# Designing a minibinder against a DUF59 protein

The site on the DUF59 domain-containing protein from Rhodoplanes mixes greasy side chains with acidic loops. How can one small helical binder cover nonpolar surface without leaving polar groups cut off from water and unpaired?

All structures here are computed, so read every effect on binding as a prediction, not a measurement.

Target sequence: MDDPHLLMALKDVLDPALGINIVDLGLVERARWTADGIEVEIALPPQCPASTPLLEQTRAVLDRRFPEARAIRIVRTERPWSLDRLTGPGLLALGSTDDDSDDPEPTIEASVLEAPGRSH

Starting binder: SIEERIRRNREVLEKLEEIVENKVSYKKARKIIKELKKEYPGVNFKKIIRFMLQIAIMQGLPFALLQ

Co-folded model of the target and the binder:
Amino acid sequence: MDDPHLLMALKDVLDPALGINIVDLGLVERARWTADGIEVEIALPPQCPASTPLLEQTRAVLDRRFPEARAIRIVRTERPWSLDRLTGPGLLALGSTDDDSDDPEPTIEASVLEAPGRSH
Amino acid sequence: SIEERIRRNREVLEKLEEIVENKVSYKKARKIIKELKKEYPGVNFKKIIRFMLQIAIMQGLPFALLQ
């Protein structure tokens, strides 16, 4: 069972590219107290070095808000993300212009690993 | 209204989720997004595209994000 106080604290953790908290983006798979302390399971990209700063930010937030926790375990989930994980505030923020900036819209390109001619 | 904006954003995200689930090529994904922009001119696609690219990469699609 997810602890609502842990989820509220995790709203302080922002995705660095989007500026939207990871709870509203549906990136928190699980957040609960265990016998060992706090356990949080987060959807993170595999093999991405940027995941380390997000994990450290998550730990720092939980350390600050829950000093009584004996330990904090943060693990990656292997479960696929799905649209129904997005909250209403997450959906609103994703389409928001509140962060109006000159940042360009991202462009989709083939990765080095894509094999051309595999699709018809 | 806020509820209408959420609904429209969700509709765009639903279409983009199909890209991730069906593992379509990057070229097809760009075409789908171009058509979505015509269908949803009031939706801000900047963060939506960035988020869906992050999800696609997380799920193994061979996409790259240009800065």

## Trial 1: R5M, K47R, I57E

Q: How does the starting binder fare with R5M in helix 1 and K47R and I57E in helix 3?

A: It is predicted to bind better, and becomes the running best. R47 keeps lysine's backbone hydrogen bond to target L18, adds one to A93, and moves its salt bridge from target D99 to D98. Arginine's extra donors may suit these loops, though no change is isolated. M5 still meets target L92, and E57 grazes target P46.

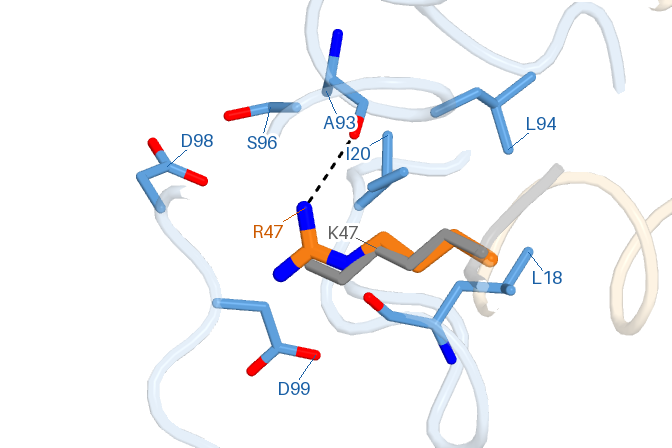
K47R near target L18, A93, D98 and D99, with the old side chain gray, the new one orange and target residues blue. In every panel, a dashed line is a polar contact in that particular model; the discussion ignores those that don't recur across predictions.

## Trial 2: Q54M, A64P

Q: What follows from Q54M in helix 3 and A64P in the tail?

A: A predicted loss, so neither is kept. M54 reaches target L27, but position 64 loses its backbone hydrogen bond with target E109. Proline lacks an amide hydrogen and restricts the backbone, which may spoil that pairing.

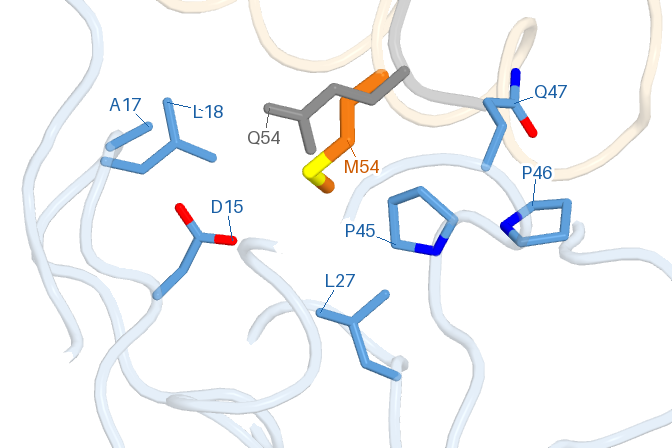
Q54M near target D15, L18 and L27.

## Trial 3: I48L, Q54M, Q59N

Q: What if Q54M instead accompanies I48L and Q59N, all in helix 3?

A: The modelled interaction gets much weaker, and the set is dropped. L48 retains target L94 but loses G95, M54 rests against target L18, and N59 hydrogen-bonds to the backbone of target W81. Binder R50 loses its bond to target P104, but these modest shifts hardly explain so large an effect.

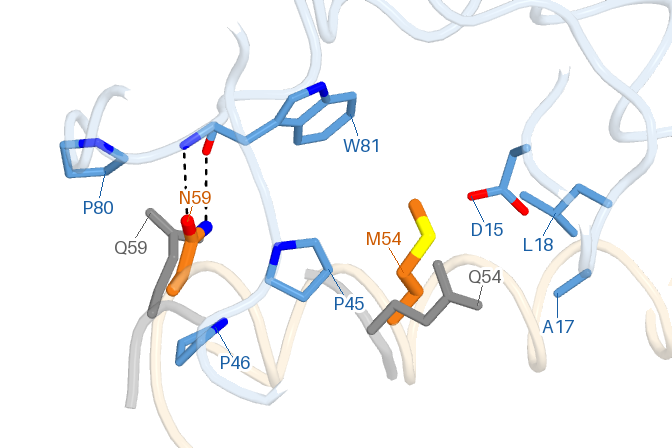
Q54M and Q59N near target L18, P80 and W81.

## Trial 4: V43M, I48M, Q59R

Q: How do the loop change V43M and the helix 3 changes I48M and Q59R fare?

A: Predicted binding is about the same, so the running best stays. Position 43 still only brushes target G95. M48 keeps target L94 without G95, while R59 trades contact with target P80 for a hydrogen bond to the W81 backbone.

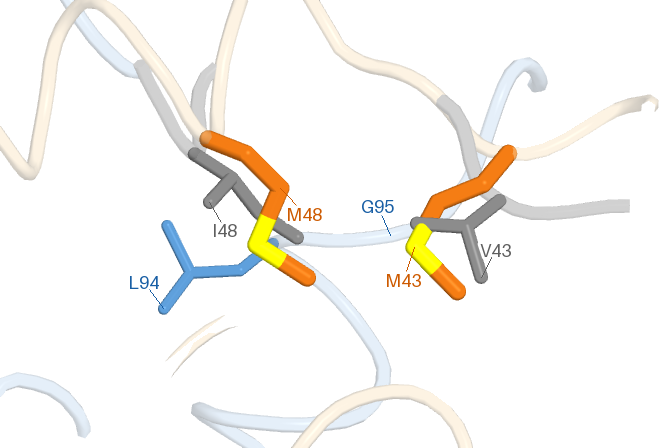
I48M and V43M beside target L94 and G95.

## Trial 5: E17I, N44E, L65K

Q: What comes of E17I in helix 1, N44E before helix 3 and L65K in the tail?

A: A predicted gain, and all are carried forward. Position 17 moves from target L83 to W81, whose ring may suit a nonpolar neighbor. E44 keeps the backbone pairing with target G95, although its charge sits near target E105, also negative. K65 stays peripheral. The contacts single out no cause.

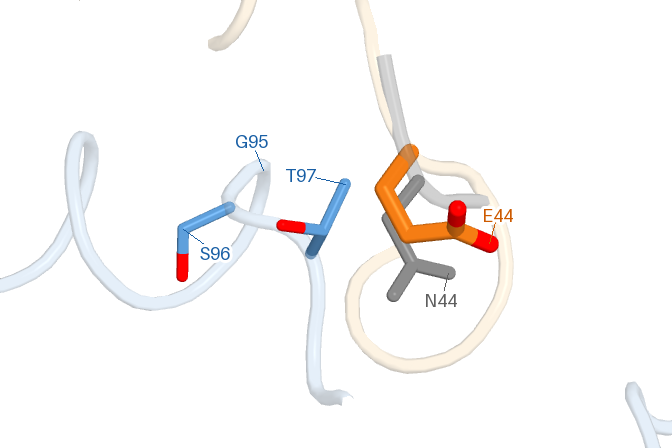
N44E beside target G95, S96 and T97.

## Trial 6: I2L, I55V, K65Q

Q: What happens with I2L in helix 1, I55V in helix 3 and K65Q in the tail?

A: The modelled interaction holds roughly steady, and none is kept. L2 settles against target L92, the smaller V55 still reaches target W81, and Q65 gives up only a marginal contact with target T107.

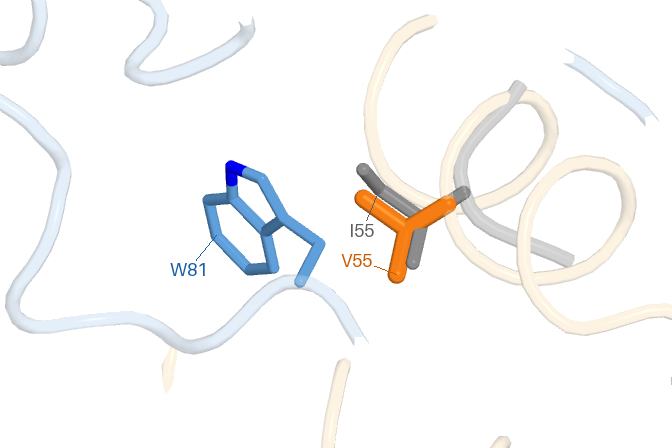
I55V beside target W81.

## Trial 7: I6H, S25D, F63E

Q: How does I6H in helix 1 fare with the loop changes S25D and F63E?

A: This variant is expected to be a weaker binder and is set aside. H6 keeps isoleucine's contacts with target G88, L91 and L92, and position 25 stays off the interface. E63 loses the ring's contact with target I108, plausibly because a carboxylate is a poor partner for hydrocarbon.

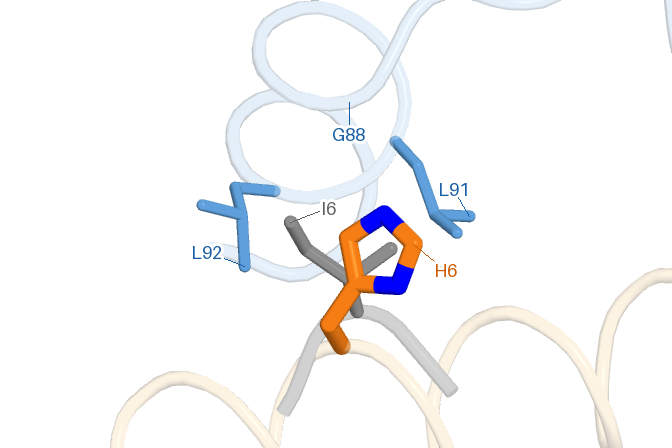
I6H beside target G88, L91 and L92.

## Trial 8: M5L, E14I, I48Y

Q: What do M5L and E14I in helix 1 do alongside I48Y in helix 3?

A: The design is predicted to bind worse, so the running best stands. Y48 adds hydrogen bonds to the backbone of target L91 and G95, but binder I6 and N9 lose their hold on L91, suggesting that the ring crowds helix 1. L5 loses target L92, while I14 retains target L83.

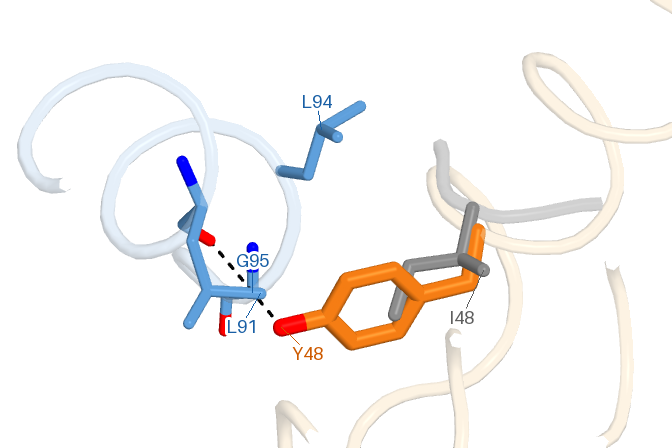
I48Y beside target L91, L94 and G95.

## Trial 9: N9A, L13G

Q: What is the effect of N9A and L13G in helix 1?

A: A large predicted loss, and both are discarded. The binder can no longer be placed reliably. N9 had hydrogen-bonded to the backbone of target L91, and L13 had covered target L83. Shortening both probably removes those supports, and glycine may also loosen the helix.

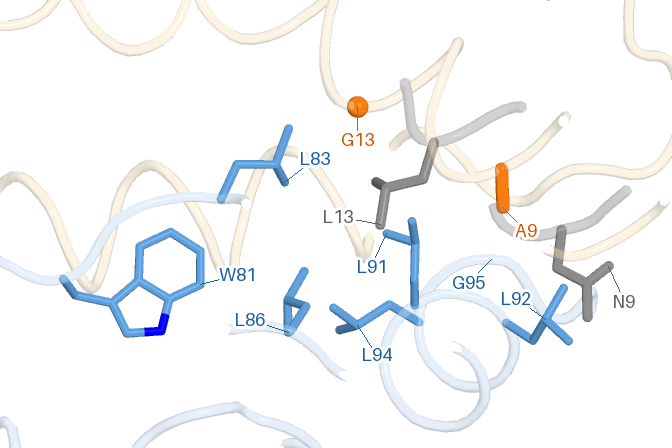
N9A and L13G near target L83, L86 and L91.

## Trial 10: L13S, R30E, F51Y

Q: What results from L13S, R30E and F51Y, one in each helix?

A: The modelled interaction gets far weaker, and none is retained. S13 offers target L83 a small polar partner, and E30 loses a faint contact with target I108. Y51 stays among target L18, L25, W81 and L94 but loses L86. Burying its hydroxyl there may be costly.

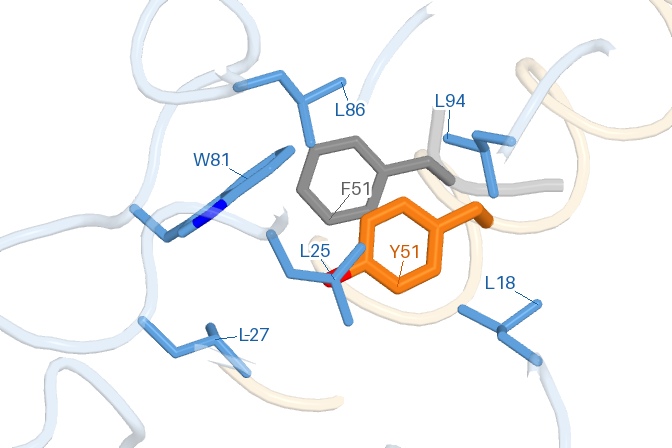
F51Y among target L18, L25, W81, L86 and L94, with the old binder laid onto the new pose.

## Trial 11: I19M, Q59R

Q: What if Q59R returns, paired with I19M in helix 1?

A: The modelled interaction gets stronger, and both join the running best. Q59 only skimmed target W81, whereas R59 hydrogen-bonds to its backbone. Position 19 stays off the interface. The bond may help, but it also appeared in trials 3, 4, 6 and 10 without a predicted gain, so the credit is uncertain.

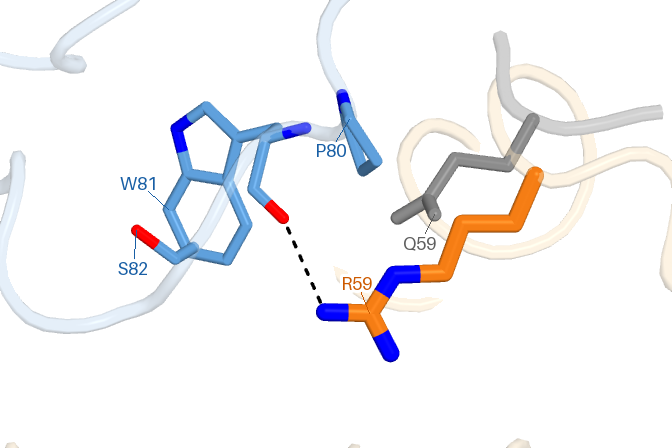
Q59R beside target P80, W81 and S82.

## Trial 12: I49L, Q54L

Q: How does the design respond to I49L and Q54L in helix 3?

A: It is expected to bind about as well, and neither is adopted. L49 preserves contact with target E105 and P106. L54 gives up glutamine's hydrogen bond to target D15 for glancing contacts, suggesting that this bond is dispensable.

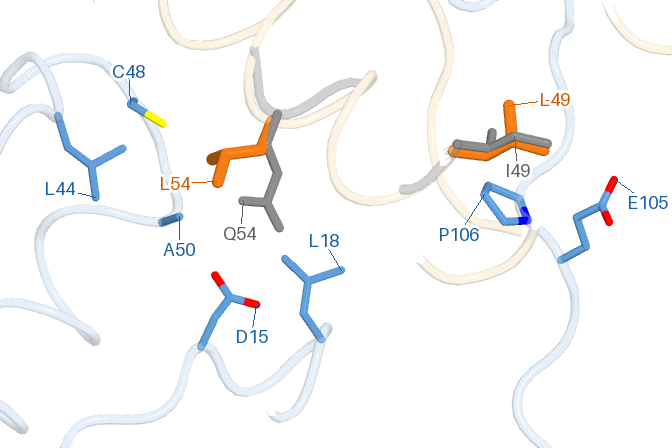
I49L and Q54L near target D15, E105 and P106.

## Trial 13: I6F, R47E, I55R

Q: What follows from I6F in helix 1 with R47E and I55R in helix 3?

A: The variant is predicted to bind far worse and is dropped. Its placement is too uncertain to assign contacts. E47 may repel target D98, arginine's former partner, while R55 puts charge where isoleucine met target W81. F6 adds bulk at a position that faced target G88.

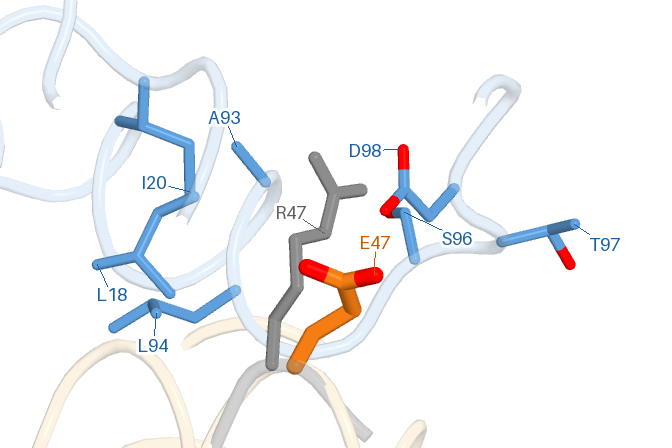
R47E near target L18, A93 and D98, with the variant laid onto the earlier design's pose.

## Trial 14: E14P, R47F, R50E

Q: How about E14P in helix 1 with R47F and R50E in helix 3?

A: A much weaker binder is expected, so the running best remains. No dependable bound arrangement emerges. F47 cannot reproduce arginine's salt bridge, and E50 reverses a charge that bonded to the backbone of target P104, within an acidic stretch. Proline may also distort helix 1 where it met target L83.

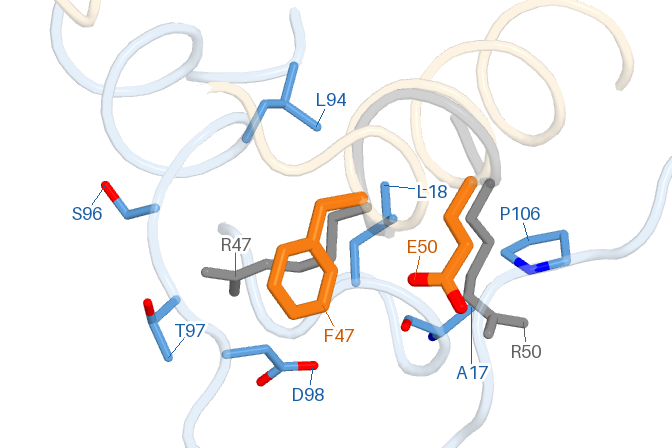
R47F and R50E near target L18, D98 and P106, with the variant laid onto the earlier design's pose.

## Trial 15: V20I, I48M

Q: What does I48M do when paired with V20I in helix 1?

A: Predicted binding is essentially unchanged, and neither is kept. M48 covers target L94 and G95 as isoleucine did, and position 20 makes no lasting target contact. Together with trial 4, this suggests that flexible methionine is tolerated at 48.

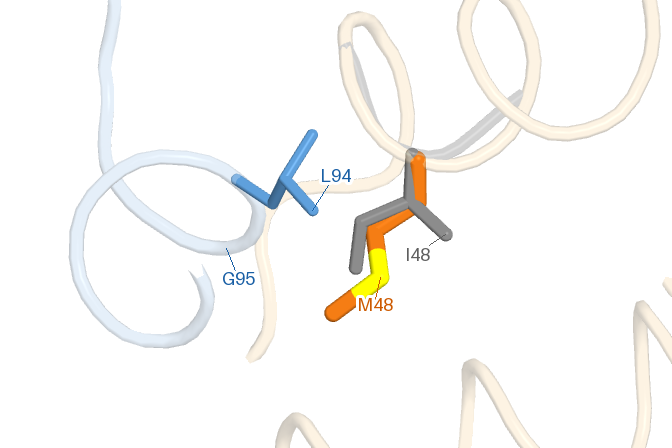
I48M beside target L94 and G95.

## Trial 16: I6Y, E14W

Q: What happens with I6Y and E14W in helix 1?

A: The predicted loss is large, and both are rejected. Y6 keeps target G88 and L92 but loses L91, while W14 still meets target L83. The rings may fit poorly, though the contacts explain little of the drop.

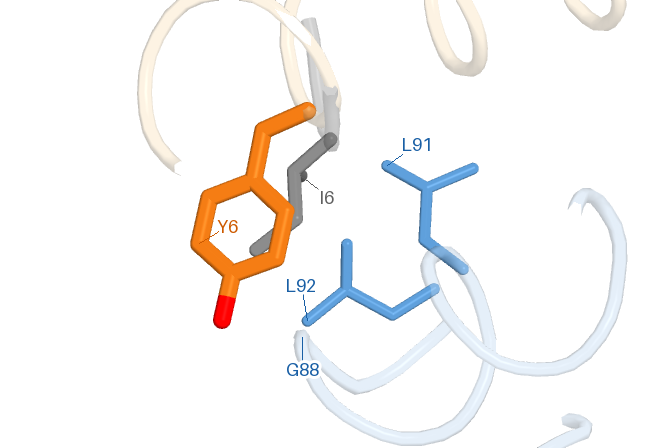
I6Y beside target G88, L91 and L92.

## The resulting design

The overall best comes from trial 11 and carries R5M, E17I, I19M, N44E, K47R, I57E, Q59R and L65K. It is predicted to bind far better than the start, with a confidently modelled interface.

Final sequence: SIEEMIRRNREVLEKLIEMVENKVSYKKARKIIKELKKEYPGVEFKRIIRFMLQIAEMRGLPFAKLQ

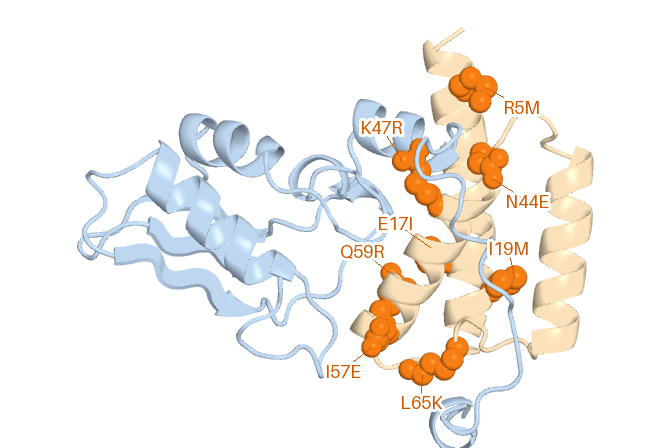
The whole final complex, with the target pale blue, the binder pale orange and side chains that differ from the start as orange spheres.

## What this target wants from a binder

The predictions favor a nonpolar face on helix 3: F51 among the target's leucines and W81, I55 and M58 against that same tryptophan, and isoleucine or methionine at 48 against target L94. Around this face they favor arginines at 47, 50 and 59, which hydrogen-bond to the target backbone, with R47 also pairing with target D98.

On helix 1, the favored pattern is aliphatic I6 and hydrogen-bonding N9 at target L91, with L13 at target L83. In the tail, nonpolar F63 covers target I108.

The predictions disfavor acids at 47, 50 or 63, rings at 6 or 48, small residues at 9 and 13, added polarity at 51 or 55, and proline at 14 or 64. Each of these came with other changes, so its individual cost remains an inference.